The target was the ferrous iron transporter FeoA-like domain-containing protein from Bacillaceae.

Target sequence: MDLHAVQLGEKVKVKDLQQVDALLMKRLNAFGVKEGCQVCMIQKGWFSGACIMECQGQKIGLRKKDLMNIKVEQL

Starting nanobody, numbered sequentially along the chain: QVQLQESGGGLVQAGDSLRLSCAASGRTFSINIYGWFRQAPGKEREFVAGIRVSDGSTHYADFVKGRFTISRDNVKNTVYLQMNSLKPEDTAVYYCAAGRETKVDGYYYYELYWGQGTQVTVSS

Structure prediction before any mutation:
């Protein structure tokens, strides 16, 4: 299951980042997002198409295609 | 801390118009984006329209097709959604949203505030 498919407000755990490219991996590391982290989908399609996720109290914007490459599992 | 209060929802017939209002109060100085979202029963909340504080630029979801107009009164800190040519598929709870979008080192961070919603029901 990818992160874009998660219902708004649902908390999930990051399972697999193998499909994440180097640029996105650098971005995720800067935010402290890695395998085992709990994340929550806040909004799909914020202004100008950005998707907003929350991890550890921070809300960050990602592209839809970025979310599709982040594999997650239900808690 | 920002509070948002929606008003103007109601029951109308297809083809009618309705104007939603959203009064923002509290620490609104740092808010740089306002918008409207909607959630129909059994669906996820979806973007309707947004407006940037800095330049008044607007963005609309494709389903709007020119029927809705977002606007803002900077002095009153009030955001409006003018909805024309309403259809039964526009039936939803409409939420006002306010955001602080901060760009740090090329990345966007968000603080988001939501109203409690106002019901719009469009009968055929």

All structures and outcomes here came from computational prediction, and none was confirmed by experiment.

Round 1 introduced Y34R and Y107R, and ranked about level with the starting design, which remained the incumbent. In the binder's CDR3, Tyr107 had rested against the target's Arg27 and Phe31. Arg107 instead formed salt bridges with target Asp21 and Asp66 and met Leu24, while Arg34 in CDR1 only grazed the surface. The pose shifted and binder Glu44 lost its bonds to target Leu8 and Lys44, so gains and losses may have cancelled.

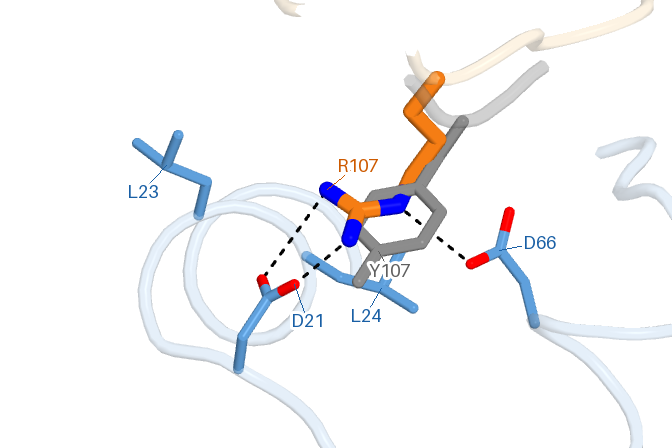
Y107R near target Asp21, Leu24 and Asp66, with the old binder laid onto the new pose; the old side chain is gray, the new one orange and the target blue. Here and below, any dashes link polar atoms that lie close in one sampled model; some don't hold up in repeat predictions, and the text doesn't count them.

Round 2 combined Y107N with Y110W and was predicted to bind far worse. No reliable complex emerged, and the pair was dropped. Binder Tyr110 had touched target Trp46, Ile52, Lys59, Ile60 and Gly61, with a backbone hydrogen bond to Lys59. A larger indole may not have fitted there, though the small, polar Asn107 could also have been responsible.

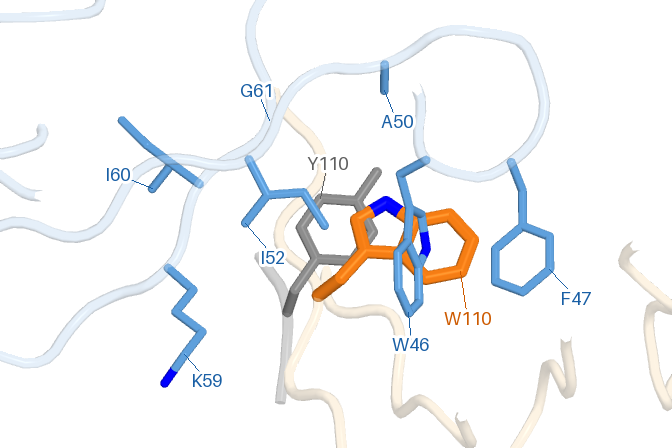
Y110W overlaid on the earlier pose, among target Trp46, Ile52, Lys59 and Ile60.

G35N and G50Q, tested in round 3, were expected to hurt greatly and were discarded. Binder Gly35 in CDR1 had made no consistent contact, and Gly50 in CDR2 had only brushed target Phe47. The variant could not be placed with confidence, perhaps because side chains crowded spaces that glycine had left open.

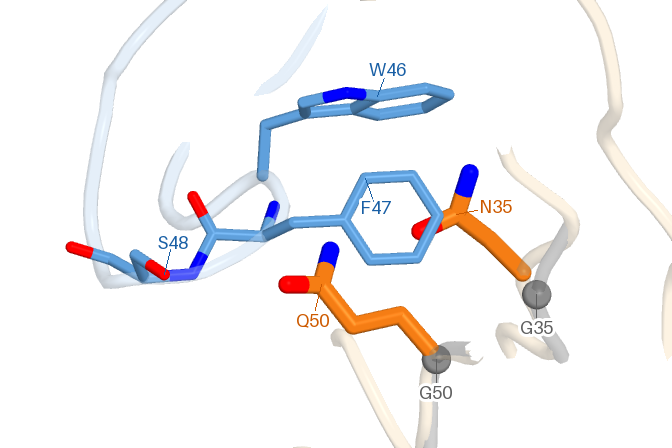
G50Q and G35N overlaid on the earlier pose, near target Trp46, Phe47 and Ser48.

Round 4 tried G99S alone, with essentially no change in predicted binding. Serine turned a glancing CDR3 contact with target Trp46 into a fuller one, apparently too little to matter, and the incumbent stayed.

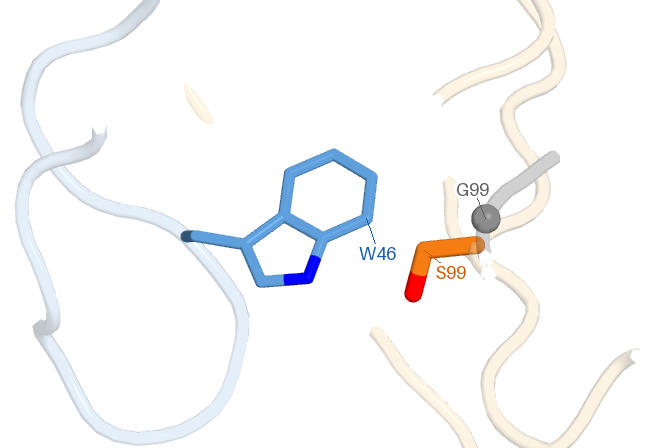
G99S beside target Trp46.

In round 5, Y34N ranked about the same as the incumbent and was not kept. Asparagine, like tyrosine, only skimmed target Phe47, although neighbouring binder Ile33 gained contact with target Trp46. The ring at position 34 seemed dispensable.

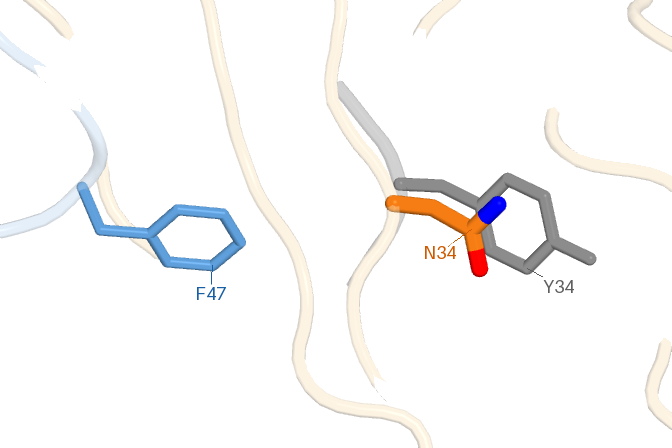
Y34N beside target Phe47.

Round 6 paired Y107L with Y108W. The variant was predicted to bind more tightly and became the incumbent. Leu107 kept the contacts with target Arg27 and Phe31, Trp108 kept the backbone hydrogen bond to target Gly61, and binder Tyr110 lost some packing against Lys59. Leucine may have suited the greasy helix surface better, but the contacts did not explain the gain, and neither mutation could be credited alone.

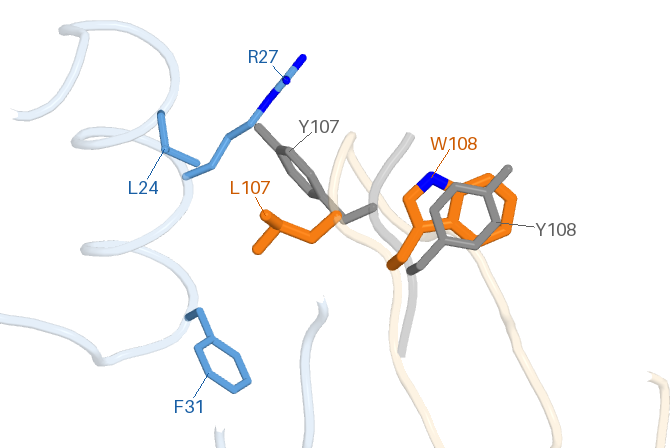
Y107L and Y108W with target Leu24, Arg27 and Phe31.

For round 7, R52F and H59W were expected to reduce affinity sharply, and both were set aside. The binder's Arg52 and His59, in CDR2, had each leaned on target Phe47. Larger rings left the binding mode unresolved, suggesting that an aromatic partner did not guarantee room for more aromatic bulk.

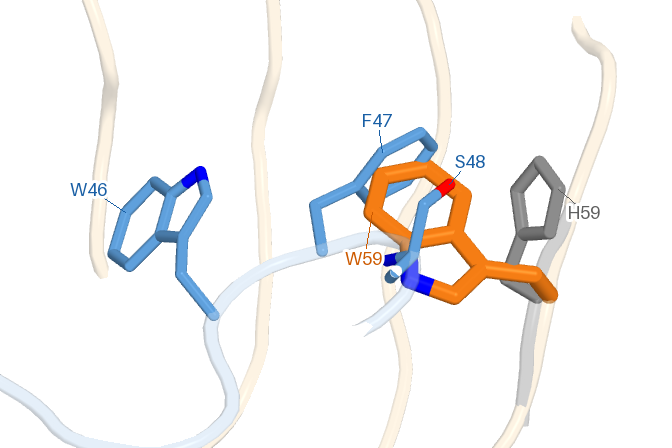
H59W overlaid on the earlier pose, near target Trp46, Phe47 and Ser48.

Round 8 made the single mutation Y109T, which ranked better and was carried forward. Binder Tyr109 had touched target Phe31 and Ile60, whereas threonine touched only Phe31. Meanwhile binder Val104 reached Phe31 and Leu107 reached Ile60. Removing the large ring plausibly let these CDR3 neighbours settle onto the hydrophobic patch.

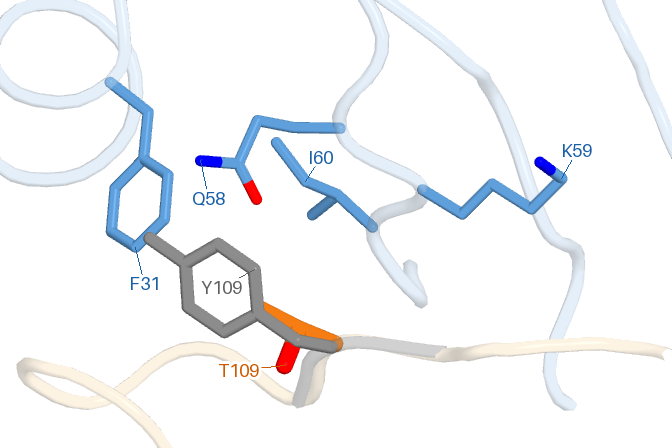
Y109T with target Phe31, Lys59 and Ile60.

Round 9 brought I33L and L112E, a pair predicted to bind much more weakly and not retained. Binder Ile33 had contacted target Trp46 and Phe47, and Leu112 in CDR3 had lain against Trp46, Ile52 and Lys59. No dependable pose was found. Burying a carboxylate on that largely nonpolar surface was the likelier cause, despite the nearby lysine, but the mutations were not separated.

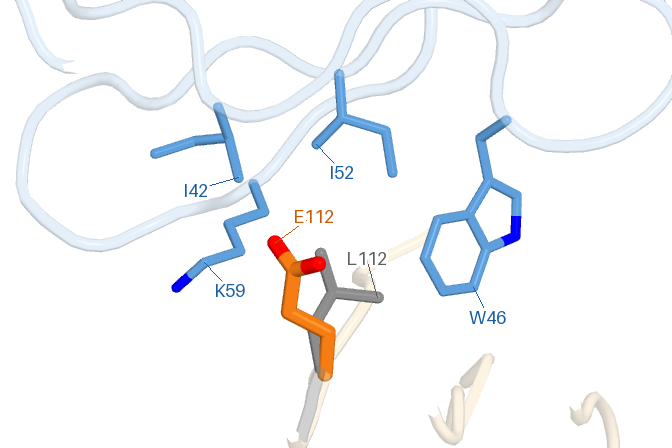
L112E overlaid on the earlier pose, near target Trp46, Ile52 and Lys59.

Y34R returned in round 10 alongside L107Y, and the variant ranked worse, leaving the incumbent in place. Arg34 again hardly reached the target. Leu107 had by now nestled among target Arg27, Leu28, Phe31 and Ile60; tyrosine gave up Leu28 and Ile60 and picked up Ala30. Despite some new contacts elsewhere, binder Trp108 lost its hydrogen bond to Gly61 and Val104 left Phe31, suggesting that the ring displaced the loop.

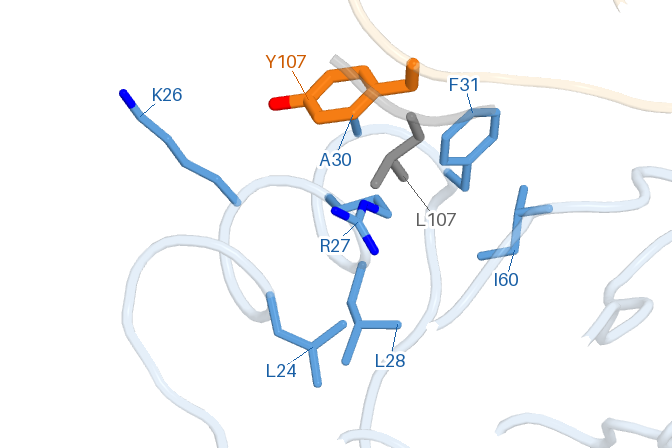
L107Y among target Arg27, Leu28, Ala30, Phe31 and Ile60.

Round 11 tested D105K with L112I. Together they were expected to enhance affinity, and they gave the new incumbent. Binder Asp105 had scarcely met target Arg27 and Phe31, whereas Lys105 lay against Phe31, probably through its long aliphatic stem. Ile112 preserved leucine's contacts. Binder Glu101 gained a hydrogen bond to target Trp46, the Gly106 backbone gained one to Arg27, and Phe37 reached target Phe47, while Ala97 lost contact with Trp46. Each mutation's share remained unknown.

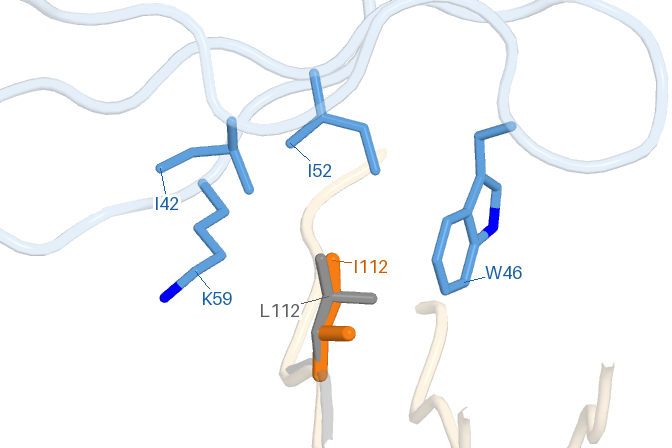
L112I with target Trp46, Ile52 and Lys59.

In round 12, I51T and G106S were predicted to bind worse and were rejected. Position 51 in CDR2 stayed marginal to target Phe47. Ser106 still touched target Arg27 but lacked glycine's backbone hydrogen bond, and binder Glu101 lost its bond to Trp46. The loop may have needed glycine's conformational freedom.

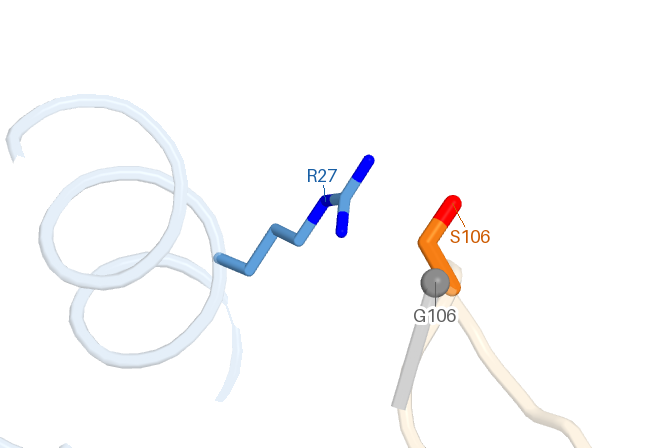
G106S beside target Arg27.

Round 13 joined G99F to K105E, which was expected to hurt, so the incumbent stood. Phe99 added packing against target Trp46 and Ile52, but Glu105 made only faint contact with Phe31, much as aspartate had. The hydrogen bonds from binder Glu101 and Gly106 both vanished. Either the added bulk or the acidic side chain could have unsettled CDR3.

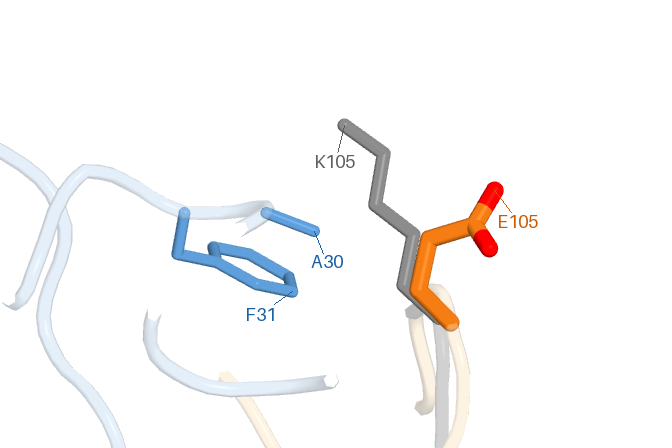
K105E near target Ala30 and Phe31.

L107F and I112R, in round 14, ranked far worse and were abandoned. The prediction offered no trustworthy arrangement of the two chains. Phenylalanine put a ring back into leucine's niche by target Leu28 and Ile60, while arginine brought a charge to Trp46 and Ile52, close to the like-charged Lys59. Either could have disrupted the interface.

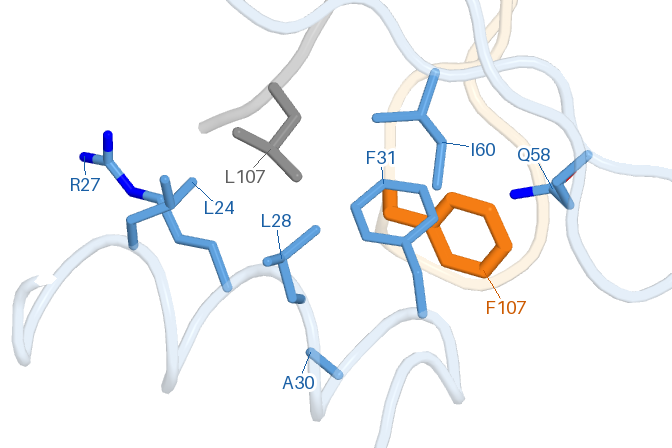
L107F overlaid on the earlier pose, among target Arg27, Leu28, Phe31 and Ile60.

Round 15 examined K105L, which left predicted affinity about unchanged and was not adopted. Leucine rested against target Phe31 as lysine had, implying that nonpolar contact mattered more here than positive charge.

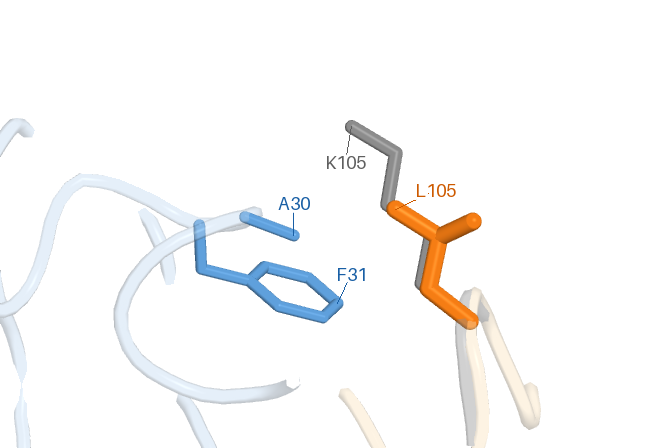
K105L near target Ala30 and Phe31.

Round 16 combined G50V with G106Q. The variant was predicted to bind more weakly and was not kept. Val50 made firmer contact with target Phe47, but the binder's framework Phe37 and Phe47 both lost theirs with that ring. Like serine, Gln106 touched target Arg27 without the backbone hydrogen bond, and binder Glu101 again lost its bond to Trp46.

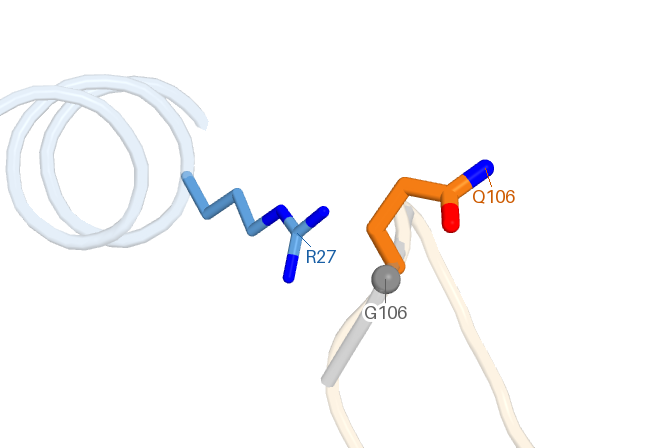
G106Q beside target Arg27.

The best design was the round 11 incumbent, carrying D105K, Y107L, Y108W, Y109T and L112I, all in CDR3. It ranked far better than the start, with a confidently predicted interface.

Final sequence: QVQLQESGGGLVQAGDSLRLSCAASGRTFSINIYGWFRQAPGKEREFVAGIRVSDGSTHYADFVKGRFTISRDNVKNTVYLQMNSLKPEDTAVYYCAAGRETKVKGLWTYEIYWGQGTQVTVSS

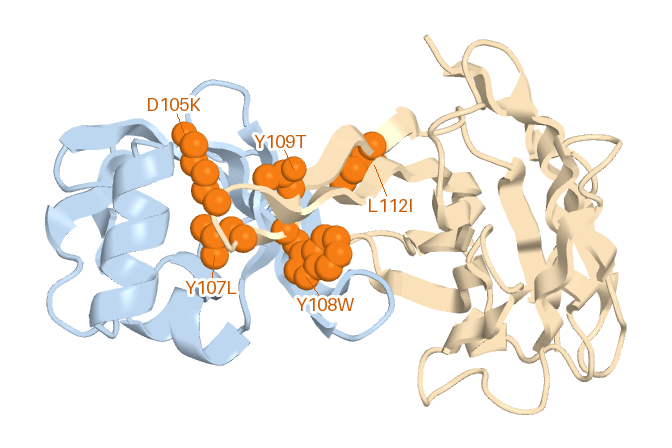
The final complex, with the target pale blue, the binder pale orange and side chains differing from the start as orange spheres.

The predictions favored a binder that covered two hydrophobic areas of this target. At the patch formed by target Arg27, Leu28, Phe31 and Ile60, they favored leucine at binder position 107, the smaller threonine at 109, lysine or leucine at 105, and glycine at 106. Around target Trp46 and Ile52, they favored Tyr110 and a branched aliphatic residue at 112. Backbone hydrogen bonds from binder Trp108 and Tyr110 to target Gly61 and Lys59 held the loop between these areas. The framework supplied further, untested anchors: Phe37 against target Gln43, Trp46 and Phe47, Glu44 to Leu8 and Lys44, and Arg45 to Ile42 and Gln43.

With the caution that these mutations came in pairs, the predictions argued against a charge at binder position 112, an acid at 105, a ring at 107, larger rings at 52, 59, 99 or 110, and replacing the glycines at 35, 50 or 106.